The target is a YokE-like PH domain-containing protein from Phycisphaera mikurensis.

Target sequence: MGGQPPEGEEILAGFDEAFPLLCFTATRMLLGRRRGLFFPSCDVTSVHYREVAGFETLERGGVGRLPLLVVRDTGGVEHDVMPGGRAHLHAAAACLTLGVESTT

Starting nanobody, numbered sequentially along the chain: QVQLQESGGGLVQAGGSLRLSCTYSGQTSLILGLGWFRQAPGKERETVATINHFVDTAQYADAVKGRFTISRDNAKDTVYLEMNSLKPEDTAVYYCASTNGFTPYARFDNWGQGTQVTVSS

Computed backbone of the complex, before any changes:
């Protein structure tokens, strides 16, 4: 269960162990970040599939390399997501590919 | 790192057919696309065909459209190039490659050692 979707929009896939929290809908990728230390709230960033300029998969760090999904939007903003383990990265990349391909 | 190994190259007469295979291993969870490339002596390496890792979207160089087919079997970690109606100008070393990028200009960063295809008159 990822971040909060816009009202009325169905979450098709959620990645509960991702940082930021990661969800996919029919039209967009949603990223949720906890805001504030003592009074939790969540900031939701939305990237519509039509606004995806590209994305890539990589592993960063030395020992205990961390799988990353890096998404660049058409506004030039880079969104770095740690989906979890390698299997989570693979599934997240599949979801994003399917979403982006559905708009082209 | 993704390791890729090509096989299936050889000598064939013009008009003949070959099927190239490429198995990949290693950090395969990072793969977003696969492709076949070729390099003839004295020429720059050129794209032959590419395929998306998750959907059946494929692209072909004009010179091979209608004659070559790229396909994949993700269960076997293998990508194929079926080459039909071969011509002497198809003579080259053929390379398999993978990319971790999804963009019109994705760079293919992982490469096999290549397999020679020679088409004689």
């Amino acid at each position: 269960m990822g971040g909060q979707p816009p009202e009325g929009e169905e979450i098709l896939a959620g990645f509960d162990e991702a940082f930021p929290l990661l969800c996919f809908t029919a039209t967009r990728m949603l990223l949720g970040r906890r805001r504030g230390l003592f009074f939790p709230s969540c900031d939701v960033t939305s990237v519509h599939y039509r606004e995806v300029a590209g994305f890539e998969t990589l592993e960063r760090g030395g020992v205990g390399r961390l799988p990353l999904l890096v998404v660049r939007d058409t506004g030039g903003v880079e969104h770095d997501v740690m989906p979890g383990g390698r299997a989570h990265l693979h599934a997240a990349a599949a979801c994003l590919t399917l979403g982006v391909e559905s708009t082209t | 790192q993704v390791q890729l190994q090509e096989s299936g190259g050889g000598l064939v007469q013009a008009g003949g057919s070959l099927r190239l295979s490429c198995t990949y291993s290693g950090q395969t969870s990072l793969i977003l696309g696969l492709g076949w490339f070729r390099q003839a002596p004295g020429k720059e390496r050129e794209t032959v065909a590419t395929i998306n890792h998750f959907v059946d979207t494929a692209q072909y160089a004009d010179a091979v459209k209608g004659r070559f087919t790229i396909s994949r079997d993700n269960a076997k970690d293998t990508v194929y190039l079926e080459m039909n109606s071969l011509k002497p100008e198809d003579t080259a070393v053929y390379y398999c490659a993978s990319t971790n990028g999804f963009t019109p200009y994705a760079r293919f960063d992982n490469w096999g050692q290549g397999t020679q295809v020679t088409v004689s008159s």

Every structure and binding outcome here was computed, and none was measured.

## Candidate 1

The first replacement was Pro104Trp in the binder's CDR3, where the proline only grazed target Ala53. Predicted affinity decreased sharply, and the starting design remained the incumbent. No reliable pose emerged. The loop may need proline's rigidity or lack room for an indole.

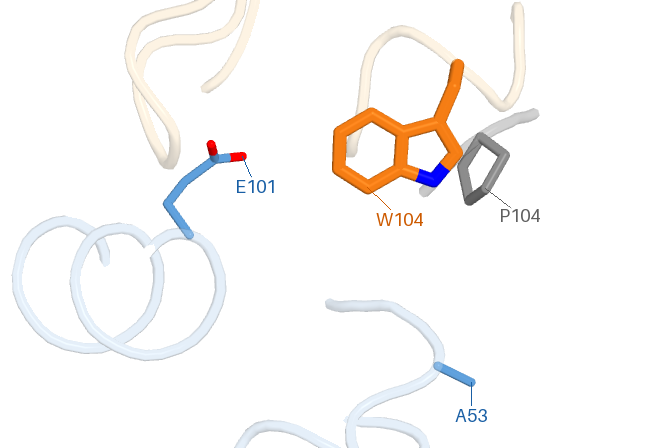
Pro104Trp overlaid on the earlier pose near target Ala53 and Glu101, with the old side chain gray, the new one orange and target residues blue. These views use one predicted model apiece and draw its polar contacts as dashes; a bond that most other predictions lack is treated as absent in the text.

## Candidate 2

Leu30Gly and Phe102Gly came together. In CDR1, Leu30 lay against target Thr57 and Glu59, its backbone hydrogen-bonding to Thr57. In CDR3, Phe102 paired backbones with target Phe55 and touched Phe55, Val100 and Glu101. The candidate scored far below the incumbent and had no dependable pose. Removing two hydrophobic side chains probably cost packing and loosened both loops.

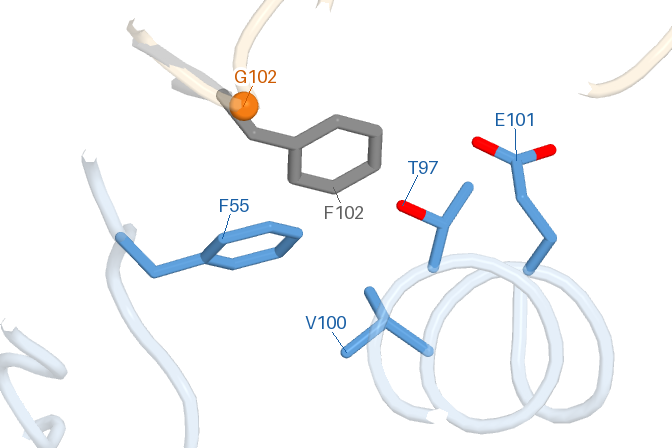
Phe102Gly overlaid on the earlier pose beside target Phe55, Thr97, Val100 and Glu101.

## Candidate 3

Gly33Tyr changed a CDR1 residue with no consistent target contact. This was a much poorer predicted binder, which could not be placed with confidence. Contacts do not explain the result, though a large ring here might disturb the nanobody's own loops.

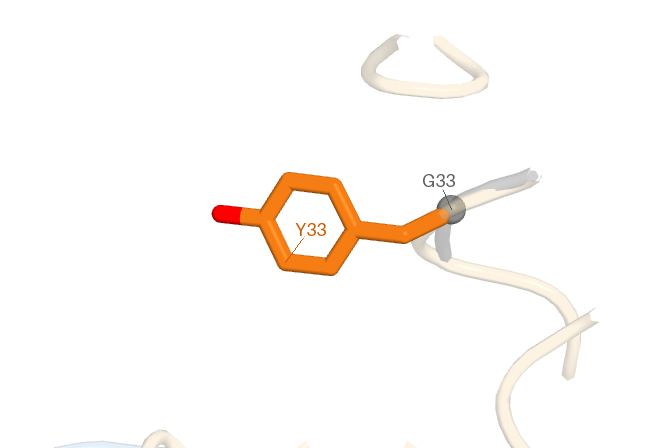
Gly33Tyr overlaid on the earlier pose, with no target residue near enough to draw.

## Candidate 4

Thr103Gly removed a CDR3 side chain that brushed target Ala53 and Gly54. Predicted affinity increased, and this candidate became the incumbent. Gly103 only skimmed Ala53, so no new contact accounts for the gain. Glycine may let the loop turn more easily beside Phe102.

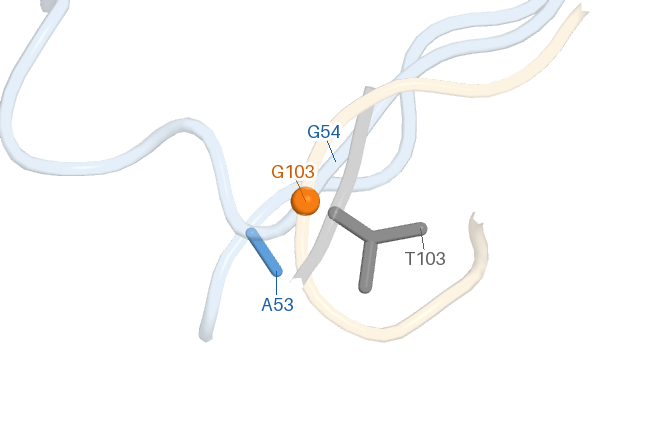
Thr103Gly beside target Ala53 and Gly54.

## Candidate 5

Gln27Glu and Leu32Phe were both in CDR1. Gln27 had hydrogen-bonded to target Glu59, while Leu32 rested on the target's Phe55, Glu56 and Thr57. The pair was far inferior by the score and yielded no trustworthy pose. Glu27 could be repelled by Glu59, and a ring might crowd the leucine's site, but the effects were not separated.

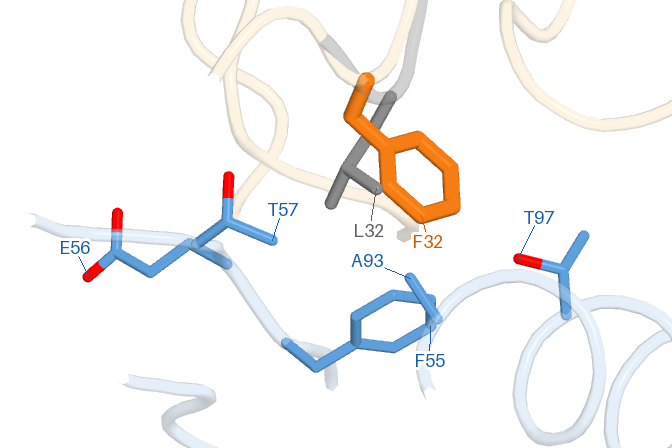
Leu32Phe among target Phe55, Glu56, Thr57, Ala93 and Thr97.

## Candidate 6

Ser29Gly in CDR1 accompanied Phe54Ile in CDR2. Ser29 had lightly touched target Arg86, Leu89 and His90, and Phe54 lay along a target helix at His90, Ala93, Ala94 and Thr97. The result fell far below the incumbent's score. Gly29 gained a backbone hydrogen bond to His90, but Ile54 reached only His90 and Ala94. Reduced coverage of the helix is a plausible cause, though glycine's flexibility could have contributed.

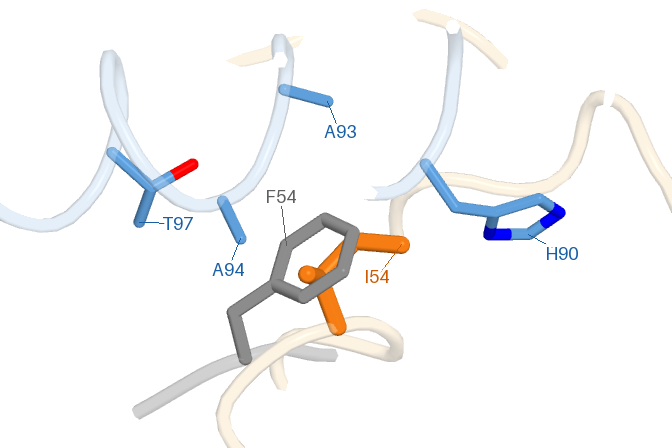
Phe54Ile against target His90, Ala93, Ala94 and Thr97.

## Candidate 7

Leu32Asn and Phe102His put polar side chains on either side of target Phe55. Leu32 had touched target residues Phe55 through Thr57, while Phe102 paired backbones with Phe55 and contacted it and Val100. Predicted affinity dropped steeply, with no convincing pose. Burying polar groups against this partly hydrophobic surface was probably unfavorable.

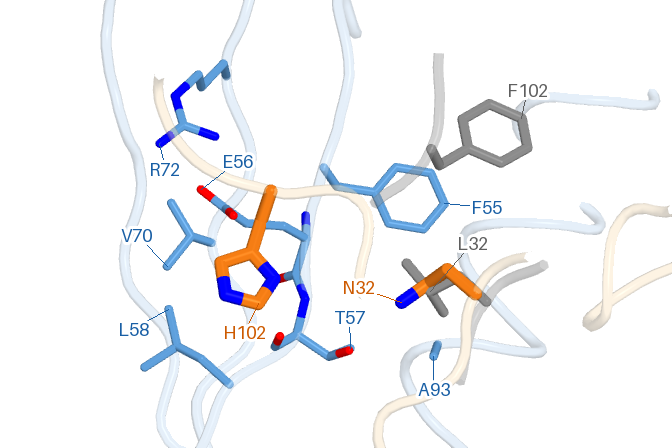
Phe102His and Leu32Asn overlaid on the earlier pose near target Phe55, Glu56, Thr57, Arg72 and Ala93.

## Candidate 8

Asn100Gly altered a CDR3 residue whose backbone hydrogen-bonded to target Thr57. The candidate scored about level with the incumbent, which was retained. Gly100 kept the same bonds, suggesting that this position works through its main chain and needs little from its side chain.

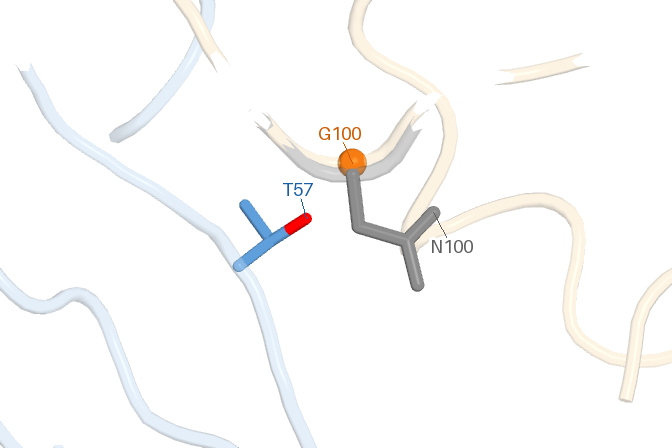
Asn100Gly beside target Thr57.

## Candidate 9

Ser29Leu and Leu30Met changed adjacent CDR1 residues. Ser29 sat at the fringe of target Arg86, Leu89 and His90. Leu30 touched target Thr57, Leu58 and Glu59, with a backbone hydrogen bond to Thr57. This was a better predicted binder and took over as incumbent.

Leu29 settled against Arg86 and His90 and made a backbone hydrogen bond to His90. Met30 kept the leucine's contacts and also reached Leu89. Together they likely filled more of the space between the target's strand and helix, outweighing the loss of binder Gln27's hydrogen bond to Glu59.

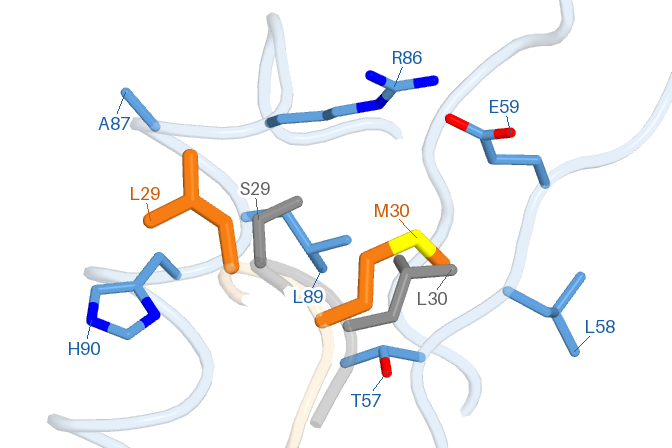
Ser29Leu and Leu30Met near target Thr57, Leu58, Glu59, Arg86, Leu89 and His90.

## Candidate 10

Gly101Pro and Pro104Asn were made in CDR3. Gly101 had grazed target Phe55 and Glu56, and Pro104 had grazed Ala53. By the score the candidate was greatly inferior, and its placement was uncertain. Adding one proline while removing another may have reshaped the loop that pairs with the target's strand.

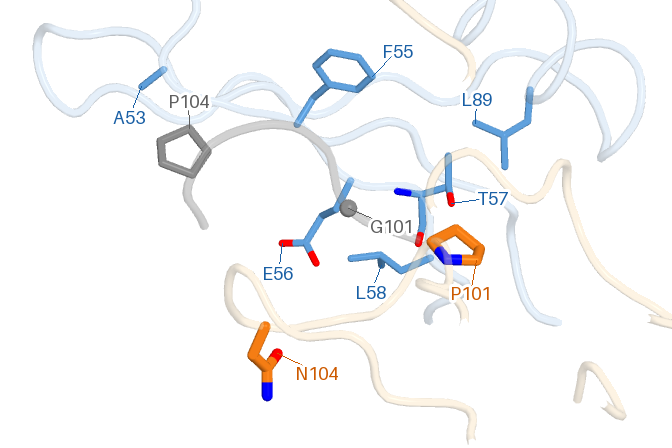
Gly101Pro and Pro104Asn overlaid on the earlier pose near target Ala53, Phe55, Glu56 and Thr57.

## Candidate 11

Met30Ser was paired with Phe54Leu. Met30 had spanned target Thr57, Leu58, Glu59 and Leu89, with a backbone bond to Thr57, while Phe54 covered the target helix from His90 to Thr97. A much poorer predicted binder resulted, lacking a reliable pose. Both side chains shrank, so lost packing at either site could be responsible.

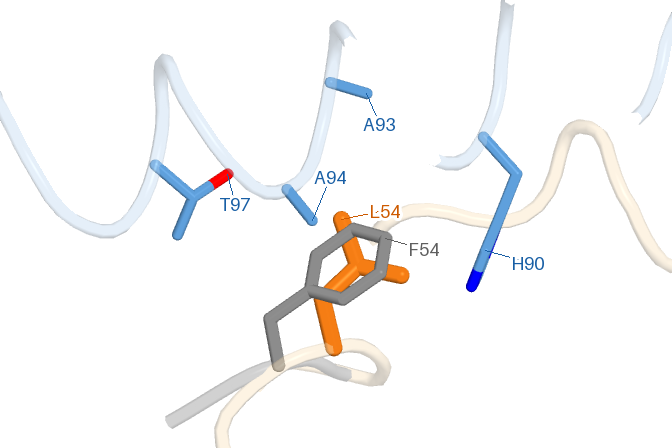
Phe54Leu against target His90, Ala93, Ala94 and Thr97.

## Candidate 12

His53Arg in CDR2 came with Phe102Tyr. His53 had only brushed target His90, while Phe102 paired backbones with target Phe55 and touched it and Val100. The candidate scored above the incumbent and replaced it.

Tyr102 preserved those interactions and both contacted and hydrogen-bonded to target Glu101. Arg53 stayed marginal, and binder Met30 extended its contacts to Pro67 and Arg86. Adding a hydroxyl near a carboxylate while keeping the ring is the likeliest explanation, although neither replacement was tested alone.

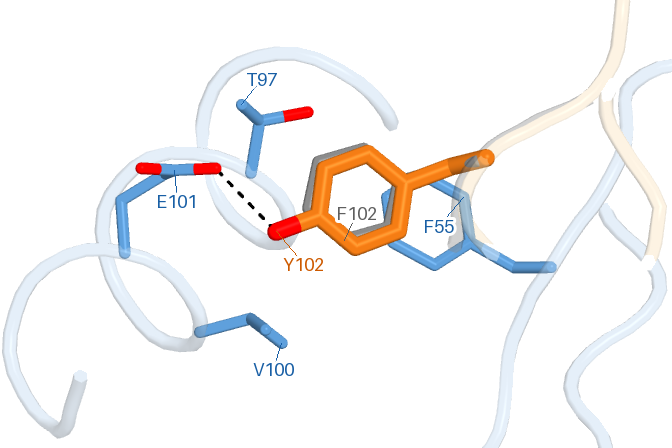
Phe102Tyr among target Phe55, Thr97, Val100 and Glu101.

## Candidate 13

Leu29Glu and Gly101Lys introduced two charges. Leu29 had leaned on target Arg86 and His90, with a backbone bond to His90, and Gly101 had skimmed target Phe55 and Glu56. Predicted affinity was essentially unchanged, so the incumbent stayed.

Glu29 kept the leucine's contacts, Lys101 met Glu56, and binder Val55 touched target Leu98. However, binder Met30 lost Arg86, Tyr105 lost Arg72, and Asn100 lost one bond to Thr57. Gains and losses may have cancelled, and neither charge formed a salt bridge.

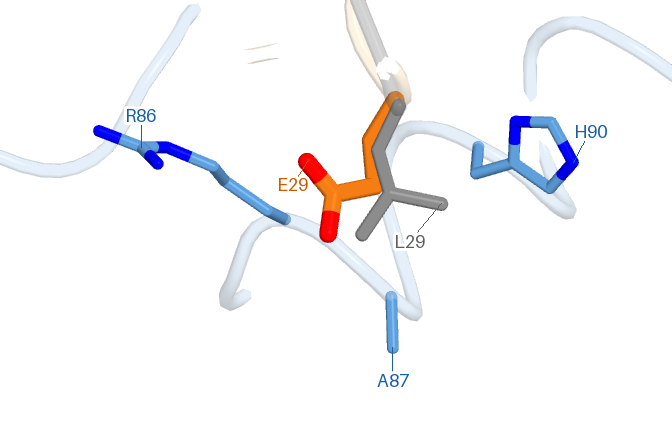
Leu29Glu near target Arg86, Ala87 and His90.

## Candidate 14

Val55Phe in CDR2 was combined with Tyr102Leu. Both old residues touched target Glu101, and Tyr102 also hydrogen-bonded to it, contacted Val100 and lay along Phe55. Predicted affinity decreased greatly.

The binder's new Phe55 still touched only Glu101. Leu102 kept its packing and backbone pairing with target Phe55 but lost Val100 and Glu101, and binder Asn100 lost one bond to Thr57. The missing ring and hydroxyl probably mattered, though the replacement at 55 may share responsibility.

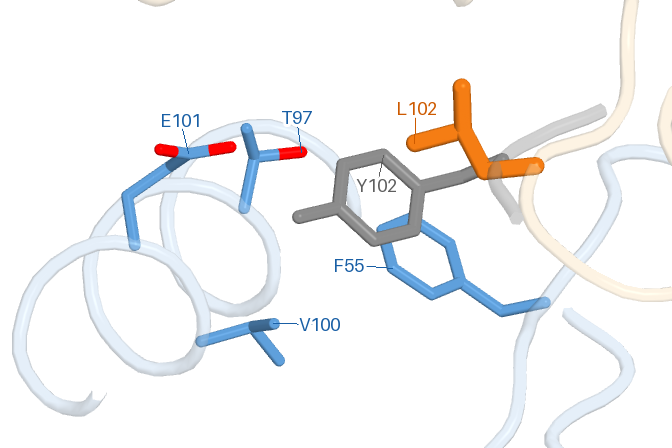
Tyr102Leu among target Phe55, Thr97, Val100 and Glu101.

## Candidate 15

Gln27Leu and Leu32Tyr were tried together. Gln27 now barely reached target Glu59 and Arg86, while Leu32 rested on target Phe55, Glu56 and Thr57. The candidate was far inferior to the incumbent by the score.

Leu27 only grazed Arg86. Tyr32 kept Thr57 but traded Phe55 and Glu56 for the helix residues His90 and Ala93. Binder Asn100 gained a hydrogen bond to Thr57, whereas Met30 lost its own, along with its Leu58 and Pro67 contacts. The larger ring seems to have displaced CDR1 from the strand.

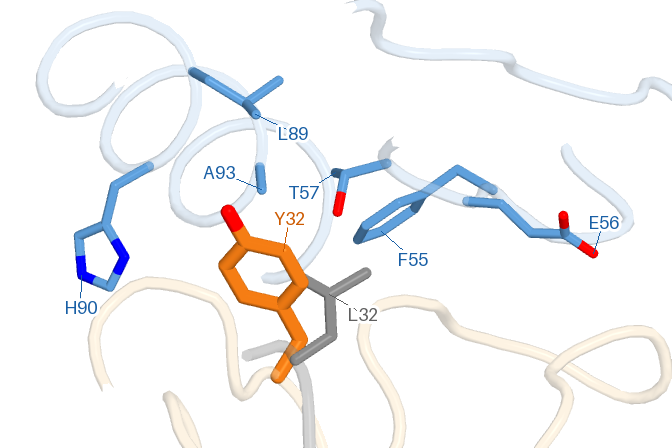
Leu32Tyr among target Phe55, Glu56, Thr57, Leu89, His90 and Ala93.

## Candidate 16

Leu32Tyr was made alone, again replacing the leucine that sat on target Phe55, Glu56 and Thr57. It scored far below the incumbent, with no credible pose. This replacement was therefore sufficient for a large predicted loss, consistent with a site too tight for tyrosine.

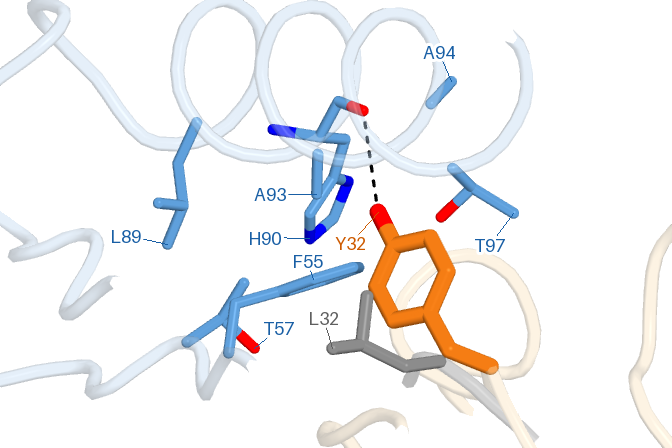
Leu32Tyr near target Phe55, Thr57, His90, Ala93 and Thr97.

## The final design

Candidate 12 was the best overall, carrying Ser29Leu, Leu30Met, His53Arg, Phe102Tyr and Thr103Gly. It was a far better predicted binder than the start, with a confidently modelled interface.

Final sequence: QVQLQESGGGLVQAGGSLRLSCTYSGQTLMILGLGWFRQAPGKERETVATINRFVDTAQYADAVKGRFTISRDNAKDTVYLEMNSLKPEDTAVYYCASTNGYGPYARFDNWGQGTQVTVSS

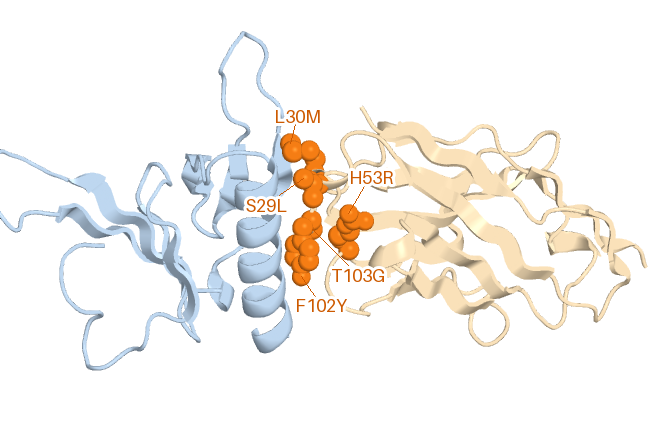
The final complex, with the target pale blue, the binder pale orange and side chains that differ from the start as orange spheres.

## What the target wants

The predictions favor a binder that hydrogen-bonds through its backbone to the target's Phe55 and Thr57, using positions 30, 100 and 102, while covering the neighboring helix. At binder 102 they favor tyrosine, whose ring meets target Phe55 and Val100 and whose hydroxyl can reach Glu101. They also favor a long hydrophobic side chain such as methionine at 30, leucine at 32, and phenylalanine across the helix at 54. Binder Val55 and Thr57 add contacts to target Glu101, and Tyr105 rests on target Gly54 and Arg72.

Position 29 accepted leucine or glutamate against target Arg86 and His90. Glycine was tolerated at 100 and preferred to threonine at 103.

The predictions argue against tyrosine at 32 or 33 and tryptophan at 104. On the weaker evidence of paired replacements, they also disfavor phenylalanine or asparagine at 32, smaller side chains at 30, 54 or 102, and moving proline from 104 to 101.